Changing a nanobody against a bacterial SnoaL-like domain

The target was a bacterial SnoaL-like domain-containing protein: MPINLPRPIAAYFAADRADGEAVARCFTEDAVVQDEGRTHGGRPAIAAWKADASARYAYTSEPVAMDESDGRTVVTCHLAGDFPGSPVDLRFFFRLQGDKIASLEIIP

The starting nanobody was: EVQLVESGGGLVQPGRSLTLSCAASGFTVSLALMGWYRQAPGKQRELVAAIFLDRTEYADSVKGRFTISRDNAKNSIYLQMNSLRPEDTALYYCAALLLSTMREYWGQGTQVTVSS

Here is the predicted structure of the unmutated complex.
Amino acid sequence: MPINLPRPIAAYFAADRADGEAVARCFTEDAVVQDEGRTHGGRPAIAAWKADASARYAYTSEPVAMDESDGRTVVTCHLAGDFPGSPVDLRFFFRLQGDKIASLEIIP
Amino acid sequence: EVQLVESGGGLVQPGRSLTLSCAASGFTVSLALMGWYRQAPGKQRELVAAIFLDRTEYADSVKGRFTISRDNAKNSIYLQMNSLRPEDTALYYCAALLLSTMREYWGQGTQVTVSS
Repeated sequence: MPINLPRPIAAYFAADRADGEAVARCFTEDAVVQDEGRTHGGRPAIAAWKADASARYAYTSEPVAMDESDGRTVVTCHLAGDFPGSPVDLRFFFRLQGDKIASLEIIP
Repeated sequence: EVQLVESGGGLVQPGRSLTLSCAASGFTVSLALMGWYRQAPGKQRELVAAIFLDRTEYADSVKGRFTISRDNAKNSIYLQMNSLRPEDTALYYCAALLLSTMREYWGQGTQVTVSS
């Protein structure tokens, strides 16, 4: 069941199905992504981060909850598929700036 | 750069114990799905044990004998192998699955040989 996401966040998930350059355009020029203890700063690094994604596993990623916390929009995504440890939830902590994402942190 | 380095393998007699270590760099082990896999000659690689957050999973053949653990301060995982049997002989690999990209990373492996 789809949830009603803010436009910049909906654009992020839509771009994530396309390619890393599309993902990077969802962010402000100097935005930062923090994921698995790694930091990707600026659009080129964010594009490279998403270009590094593996096609080895078949899985779905579905936003299932949204909340607001301390100036950030927190989206919980349910991932299910043929990867080891499926299913899992990942929490996406978005900070928005206008129609773009200024920061994103991903935590299980 | 993501790296996984296994250590602690060796030649041991049946019934003895051995502890494997896997030191990770380039990511945080507590945020990844971590696992130990093994491959005996002529066989397919198989999952031995996995740890993610507060969940652990074991192959049936090792339940009650092997224990996976994680030390976040050292960014490492371990495999305690008790009551070793000849059929545990294999090359043991540490592996990480980074869930936001589904990228797998593998160590080079450490050999465990259980023989008289």

Every structure and every effect on binding described here was computed rather than measured.

The first mutant had tyrosine in place of the binder's Leu53 (numbering runs sequentially along each chain). Per the model, binding moved neither up nor down. Leucine at this CDR2 position rested against target Pro108 and tyrosine did the same, so the larger ring found no new partner. The starting design remained the parent sequence, meaning the best so far and the one on which changes were made.

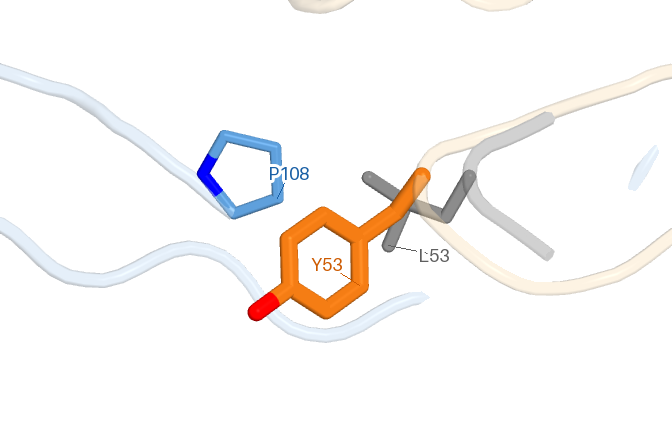
Tyrosine in place of Leu53 beside target Pro108, with the old side chain gray, the new one orange and the target blue. Throughout, dashed lines are the polar contacts of just the one model drawn; only those that persist from model to model count as bonds in the text.

Think of glutamine in place of Thr101 as a neutral change for predicted binding. In CDR3, threonine lay against target Trp49 and Ala53. Glutamine kept those contacts and added hydrogen bonds to target Lys50 and the Trp49 backbone. Perhaps these only repaid the cost of taking an amide out of water. The change was not kept.

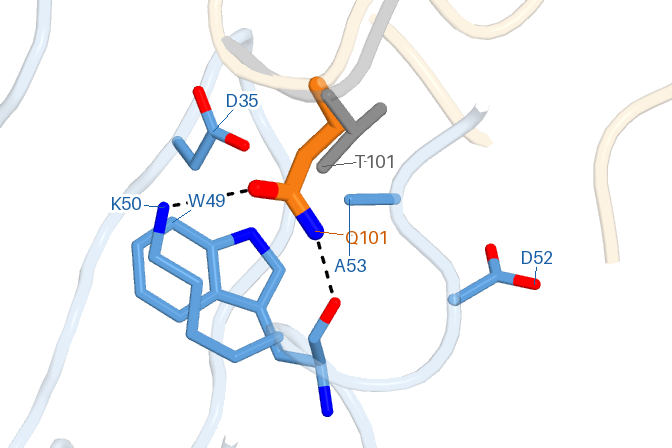
Glutamine in place of Thr101, with target Trp49, Lys50 and Ala53.

Applied together, aspartate in place of Gly26, alanine in place of Phe52 and proline in place of Ser100 disfavored modelled binding and were dropped. Position 26 only grazed the target either way. Alanine gave up the phenyl ring's packing against target Val88 and Pro108. Proline, lacking a hydroxyl and a backbone NH, traded hydrogen bonds with target Asp35, Glu36 and Lys50 for nonpolar contact with Trp49, Phe92 and Ile106. Either loss could have been responsible.

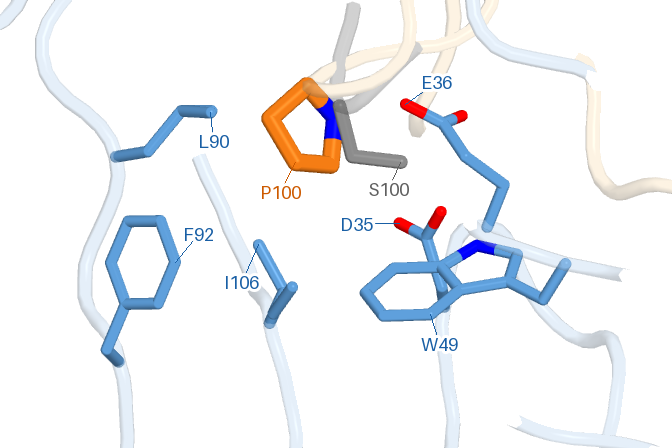
Proline in place of Ser100, with target Asp35, Glu36, Trp49, Phe92 and Ile106.

In terms of predicted binding, asparagine in place of Thr28 with phenylalanine in place of Leu53 was a step backward. Position 28 kept its main-chain hydrogen bond to target Glu36, and position 53 still met Pro108. Binder Leu97 slipped off target Pro84, but otherwise the contacts explained little. The parent sequence stood.

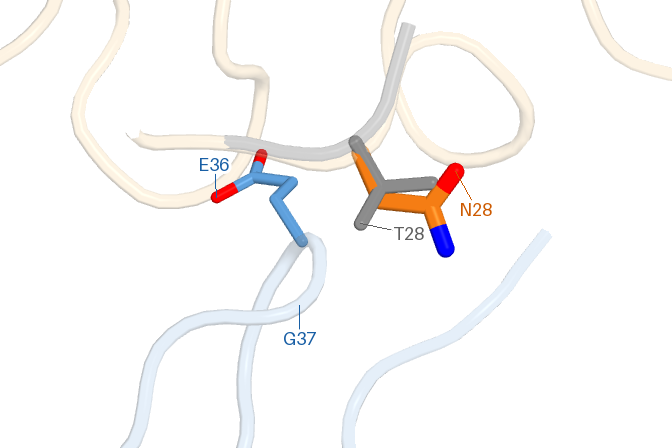
Asparagine in place of Thr28, with target Glu36 and Gly37.

Swapping in serine in place of Leu98 left the nanobody a stronger predicted binder. Leucine had pressed a greasy side chain against the target's acidic Glu36, whereas serine hydrogen-bonded to it. That was probably a better chemical match, even though binder Ser100 lost its own bonds to Glu36. Binder Arg55 also reached the backbone of target Pro87, as it had in earlier mutants that brought no gain. This mutant became the parent sequence.

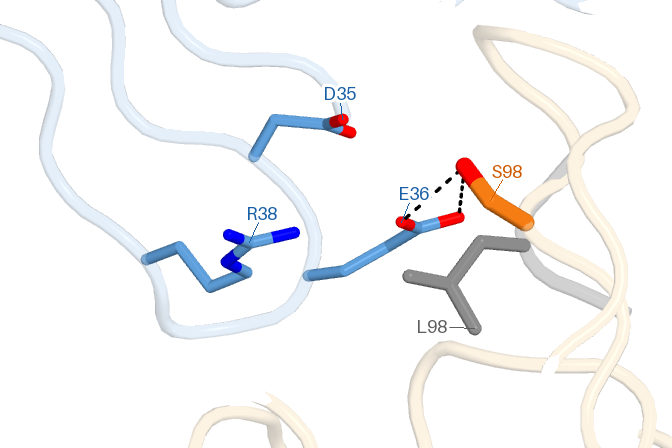
Serine in place of Leu98, with target Asp35, Glu36 and Arg38.

The way I read the prediction, glutamine in place of Leu31 with valine in place of Leu33 was a non-event for binding. Glutamine stayed against target Glu36 and added a hydrogen bond to its backbone, while valine covered target Pro84 and Gly85 as leucine had. With much the same surface engaged, neither change was carried forward.

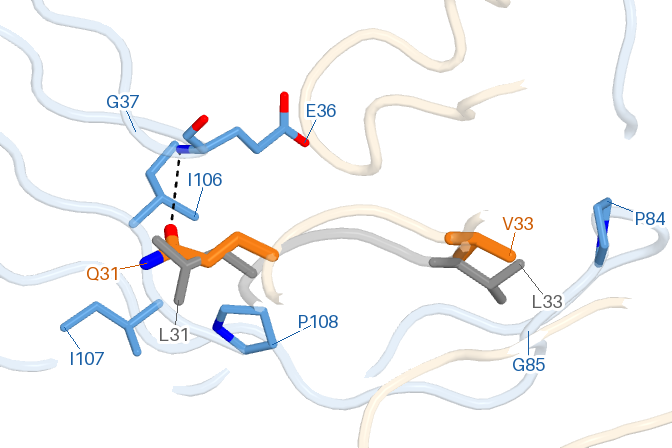
Glutamine in place of Leu31 and valine in place of Leu33, with target Glu36, Pro84 and Gly85.

With leucine in place of Thr28 and asparagine in place of Ser98, modelled binding moved upward. Leucine preserved the main-chain bond to target Glu36 and added packing against Glu36 and Gly37. Where serine had bonded only to target Glu36, the longer asparagine bonded to Asp35 as well, its amide being a natural donor for acidic neighbors. Either change could have supplied the gain, and both entered the parent sequence.

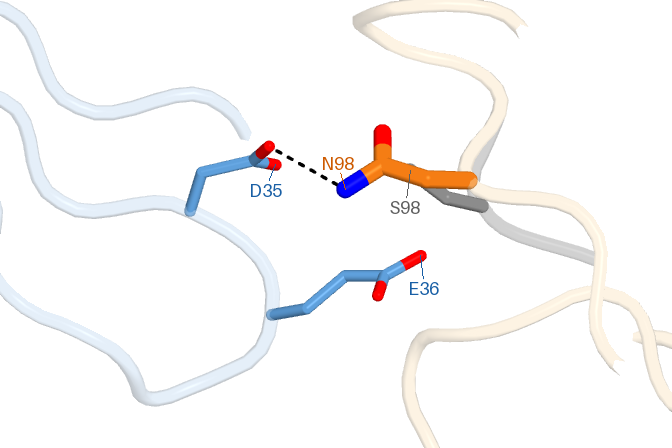
Asparagine in place of Ser98, with target Asp35 and Glu36.

Think of isoleucine in place of Met102 with asparagine in place of Arg103 as a large downgrade to predicted binding. Methionine had lain against target Tyr59 and Phe83, with a main-chain bond to Ser54. The branched isoleucine touched target Tyr57 and Tyr59 but lost both Phe83 and that bond. Arg103 had reached the target backbone at Ala48 and Ala51, while the shorter, uncharged asparagine bonded at Asp52 and Ser54. Lost reach at either position may have mattered, and the pair was discarded.

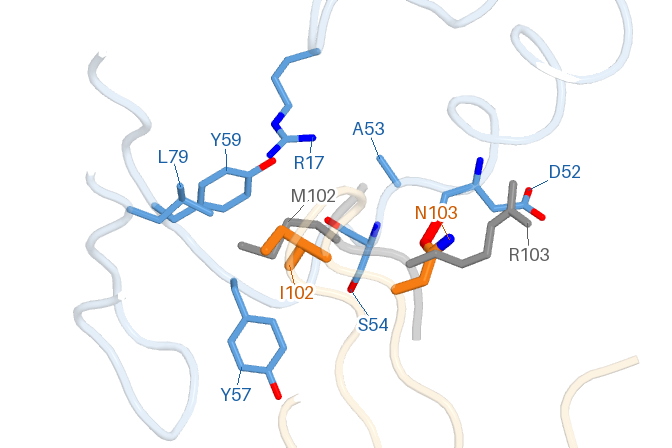
Isoleucine in place of Met102 and asparagine in place of Arg103, with target Asp52, Ser54, Tyr57 and Tyr59.

Applied to the parent sequence, asparagine in place of Ala32, lysine in place of Arg55 and serine in place of Asn98 strongly disfavored computed binding. Asn32 made closer contact with target Glu36, but lysine lost arginine's hydrogen bond to the target's Pro87 backbone, and serine let go of target Asp35. The missing polar contacts were a plausible cause, though this mutant could not separate them. None of the changes was kept.

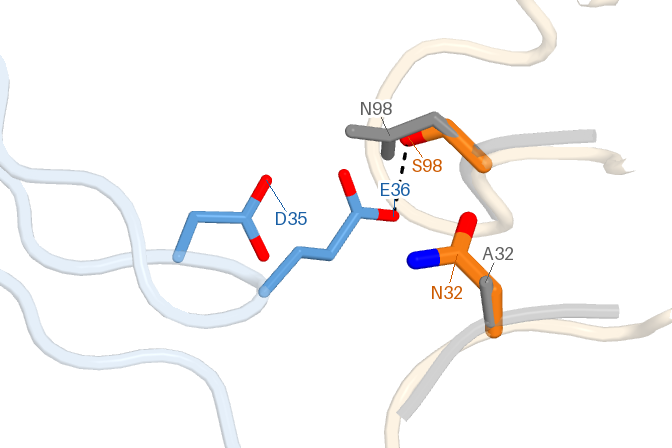
Serine in place of Asn98 and asparagine in place of Ala32, with target Asp35 and Glu36.

For predicted binding, histidine in place of Phe27 was a step backward, and phenylalanine stayed. This CDR1 ring had rested on target Arg38, whereas histidine left it and merely brushed Glu36. An electron-rich phenyl face pairs well with arginine, and the smaller, more polar ring apparently could not stand in for it.

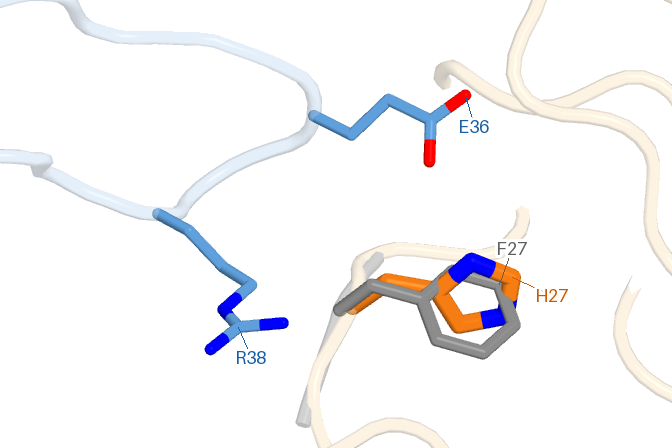
Histidine in place of Phe27, with target Glu36 and Arg38.

Putting isoleucine in place of Leu33 and tyrosine in place of Phe52 left a weaker predicted binder, which was set aside. Isoleucine held on to target Pro84 and added Phe83, while tyrosine kept the contacts with target Val88 and Pro108. These local contacts did not explain the drop. Elsewhere there were both gains and losses, including binder Ser100 parting from target Ile106.

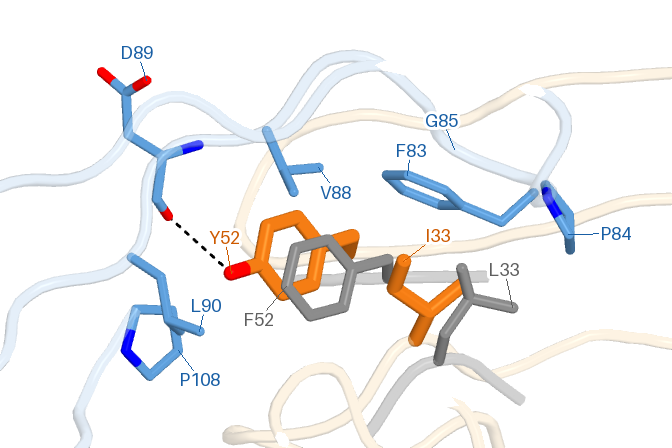
Tyrosine in place of Phe52 and isoleucine in place of Leu33, with target Phe83, Pro84, Val88 and Pro108.

The way I see it, histidine in place of Asn98 was a heavy loss for modelled binding. Histidine still sat against target Glu36, but the hydrogen bonds to Asp35 and Glu36 were gone. As the only change, it offered good evidence that this position needed to bond with the acidic pair and that filling the space was not enough. Asparagine was retained.

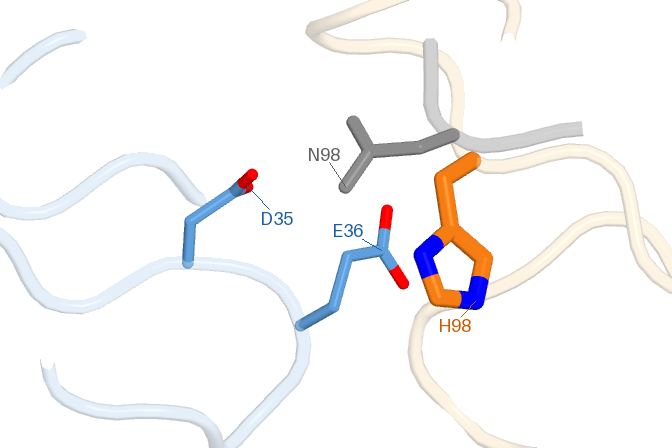
Histidine in place of Asn98, with target Asp35 and Glu36.

Per the model, binding with arginine in place of Leu99 moved sharply downward. Leucine had nestled among target Phe83, Val88 and Leu90. Arginine still touched Phe83 and Val88 and bonded to the target's Gly85 backbone, but lost Leu90. That bond was probably poor compensation for bringing a charge into a hydrophobic patch, and leucine stayed.

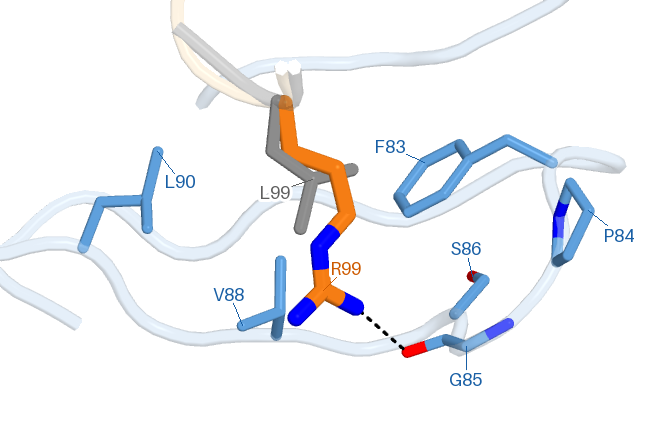
Arginine in place of Leu99, with target Phe83, Gly85, Val88 and Leu90.

Count methionine in place of Phe27 as a major downgrade to predicted binding. Like histidine, it lost target Arg38 and only skimmed Glu36, and the backbone of binder Gly26 also lost its bond to Arg38. Since neither a polar ring nor a flexible nonpolar chain sufficed, the phenyl ring itself seemed to matter. It remained in the parent sequence.

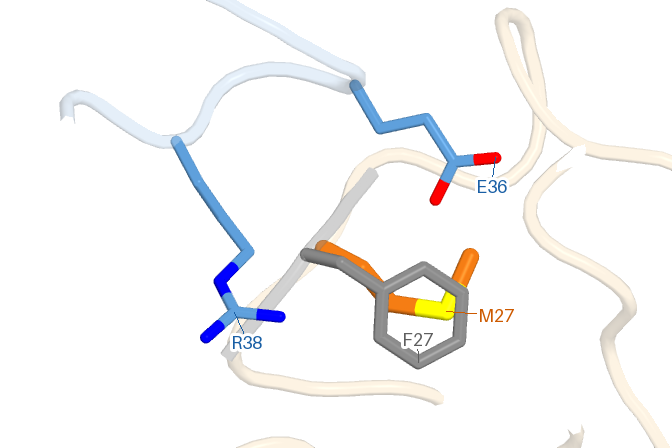
Methionine in place of Phe27, with target Glu36 and Arg38.

Applied together, asparagine in place of Ala32, lysine in place of Arg55 and lysine in place of Arg103 were binding-neutral in the model and were not adopted. Asn32 gained a hydrogen bond to target Glu36, Lys55 bonded to the target backbone at Gly85 as well as Pro87, and Lys103 preserved arginine's bonds to target Ala48 and Ala51. The same changes at 32 and 55 had fared badly alongside serine at 98, which suggested that losing Asn98 had done that damage.

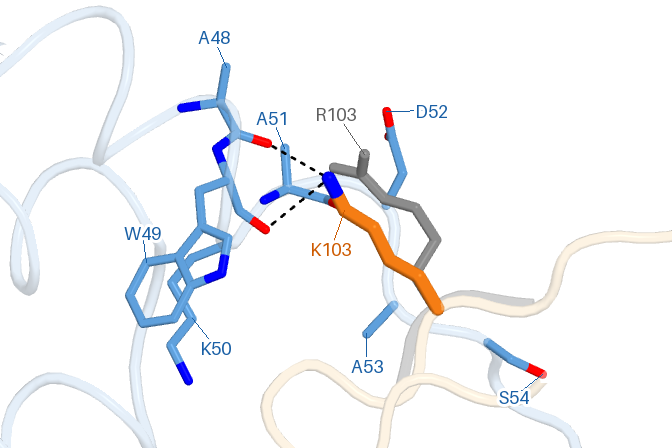
Lysine in place of Arg103, with target Ala48, Trp49 and Ala51.

In terms of predicted binding, valine in place of Leu33, isoleucine in place of Phe52 and lysine in place of Arg55 were an improvement. Valine kept target Pro84, and isoleucine kept Pro108 while exchanging Val88 for Gly85. Lysine retained the bond to the target's Pro87 backbone and both bonded to and lay against Gly85. The smaller side chains may have fitted this target loop more closely, though none could be credited alone. All three joined the parent sequence.

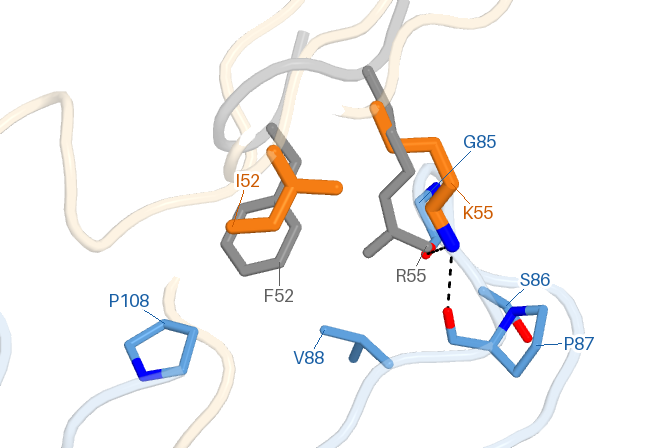
Lysine in place of Arg55 and isoleucine in place of Phe52, with target Gly85, Pro87, Val88 and Pro108.

As I read it, arginine in place of Phe27, threonine in place of Glu57 and arginine in place of Asn98 amounted to a loss for computed binding. Binder positions 27 and 57 ceased to hold the target steadily, giving up packing with Glu36 and Arg38 and a bond to the Gly85 backbone, respectively. Arg98 lost the hydrogen bonds to the acidic pair and brought its charge near target Arg38, where repulsion was likely. Binder Leu28 also came away from the target. The parent sequence stood.

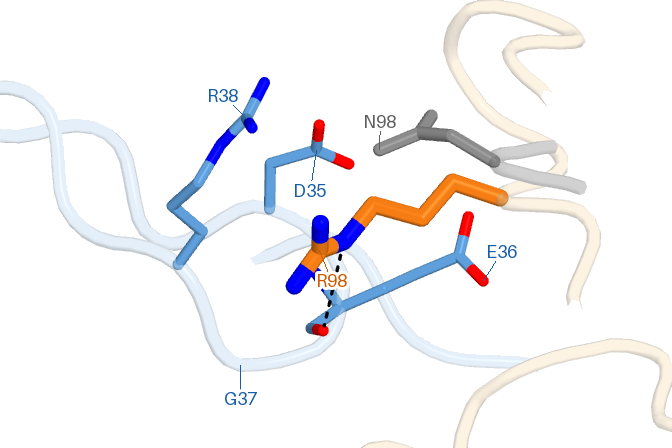
Arginine in place of Asn98, with target Asp35, Glu36 and Arg38.

With threonine in place of Phe27, threonine in place of Ile52 and aspartate in place of Glu104, modelled binding moved far downward. Thr27 bonded to target Glu36 but abandoned Arg38, and Thr52 lost target Pro108 and hardly reached Gly85. Asp104 kept the salt bridge to target Arg56 and the hydrogen bond to Tyr57, so lost packing at the other two positions seemed the likelier cause. The mutant was dropped.

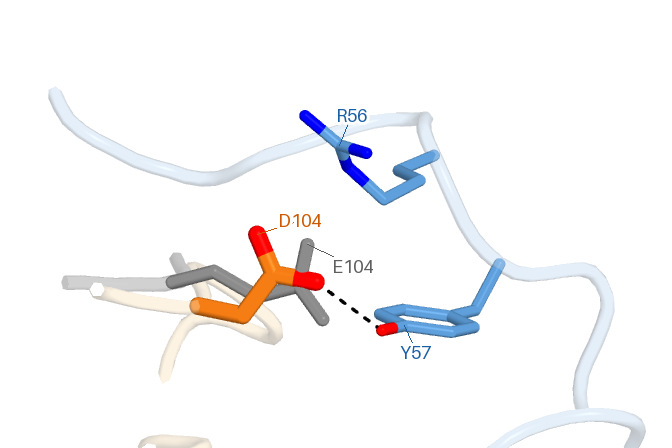
Aspartate in place of Glu104, with target Arg56 and Tyr57.

Think of arginine in place of Leu31, glycine in place of Leu99 and arginine in place of Ser100 as a severe downgrade to predicted binding. The model could not place this mutant reliably on the target, so its contacts were unknown. In the parent sequence, Leu31 had touched target Glu36 and Pro108, Leu99 had filled the hydrophobic patch, and Ser100 had bonded to target Asp35 and Lys50. Removing a nonpolar anchor while adding bulky charges plausibly disrupted that fit.

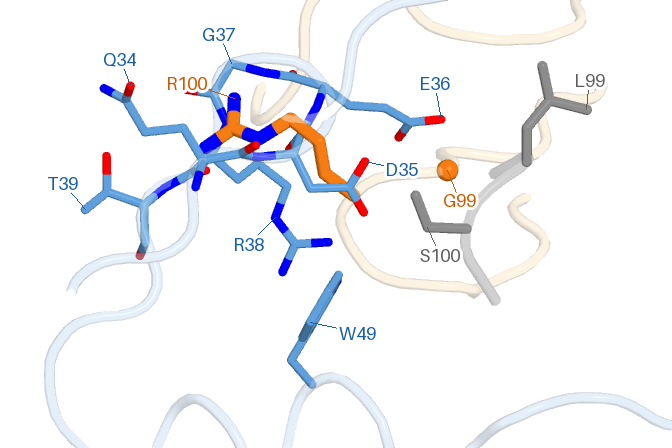
Arginine in place of Ser100 and glycine in place of Leu99, laid onto the parent sequence's pose, with target Asp35, Glu36, Arg38 and Trp49.

The best design overall therefore carried Leu28, Val33, Ile52, Lys55 and Asn98. It was predicted to bind far better than the starting nanobody, with a confidently modelled interface, and its sequence was: EVQLVESGGGLVQPGRSLTLSCAASGFLVSLAVMGWYRQAPGKQRELVAAIILDKTEYADSVKGRFTISRDNAKNSIYLQMNSLRPEDTALYYCAALNLSTMREYWGQGTQVTVSS

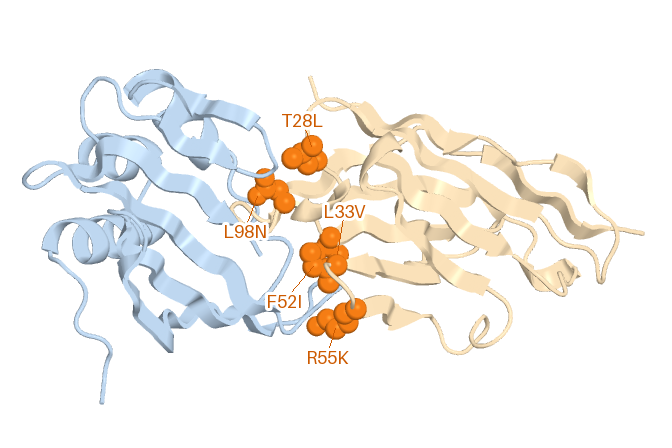
The whole final complex, with the target pale blue, the binder pale orange and the side chains that differ from the start as orange spheres.

Taken together, the predictions favored a CDR3 that matched neighboring polar and nonpolar surfaces. At binder position 98 they preferred a compact hydrogen-bonding side chain facing target Asp35 and Glu36, with asparagine reaching both. At 99 they preferred leucine against target Phe83, Val88 and Leu90. The best design also kept Ser100 bonded to target Asp35, Met102 on target Tyr59 and Phe83, and Arg103 and Glu104 paired with target Asp52 and Arg56, although none of those four was changed alone.

Outside CDR3, the predictions favored phenylalanine at binder position 27 against target Arg38. With less certainty, because the changes came in groups, they favored aliphatic side chains at 28, 33 and 52, and lysine at 55 bonding to the target backbone at Gly85 and Pro87. They argued against replacing the phenyl ring at 27, putting a charge at 99, or placing a bulky side chain at 98 that could not bond to the acidic pair. Extra hydrogen bonds alone, as with glutamine at 31 or 101, brought no predicted gain.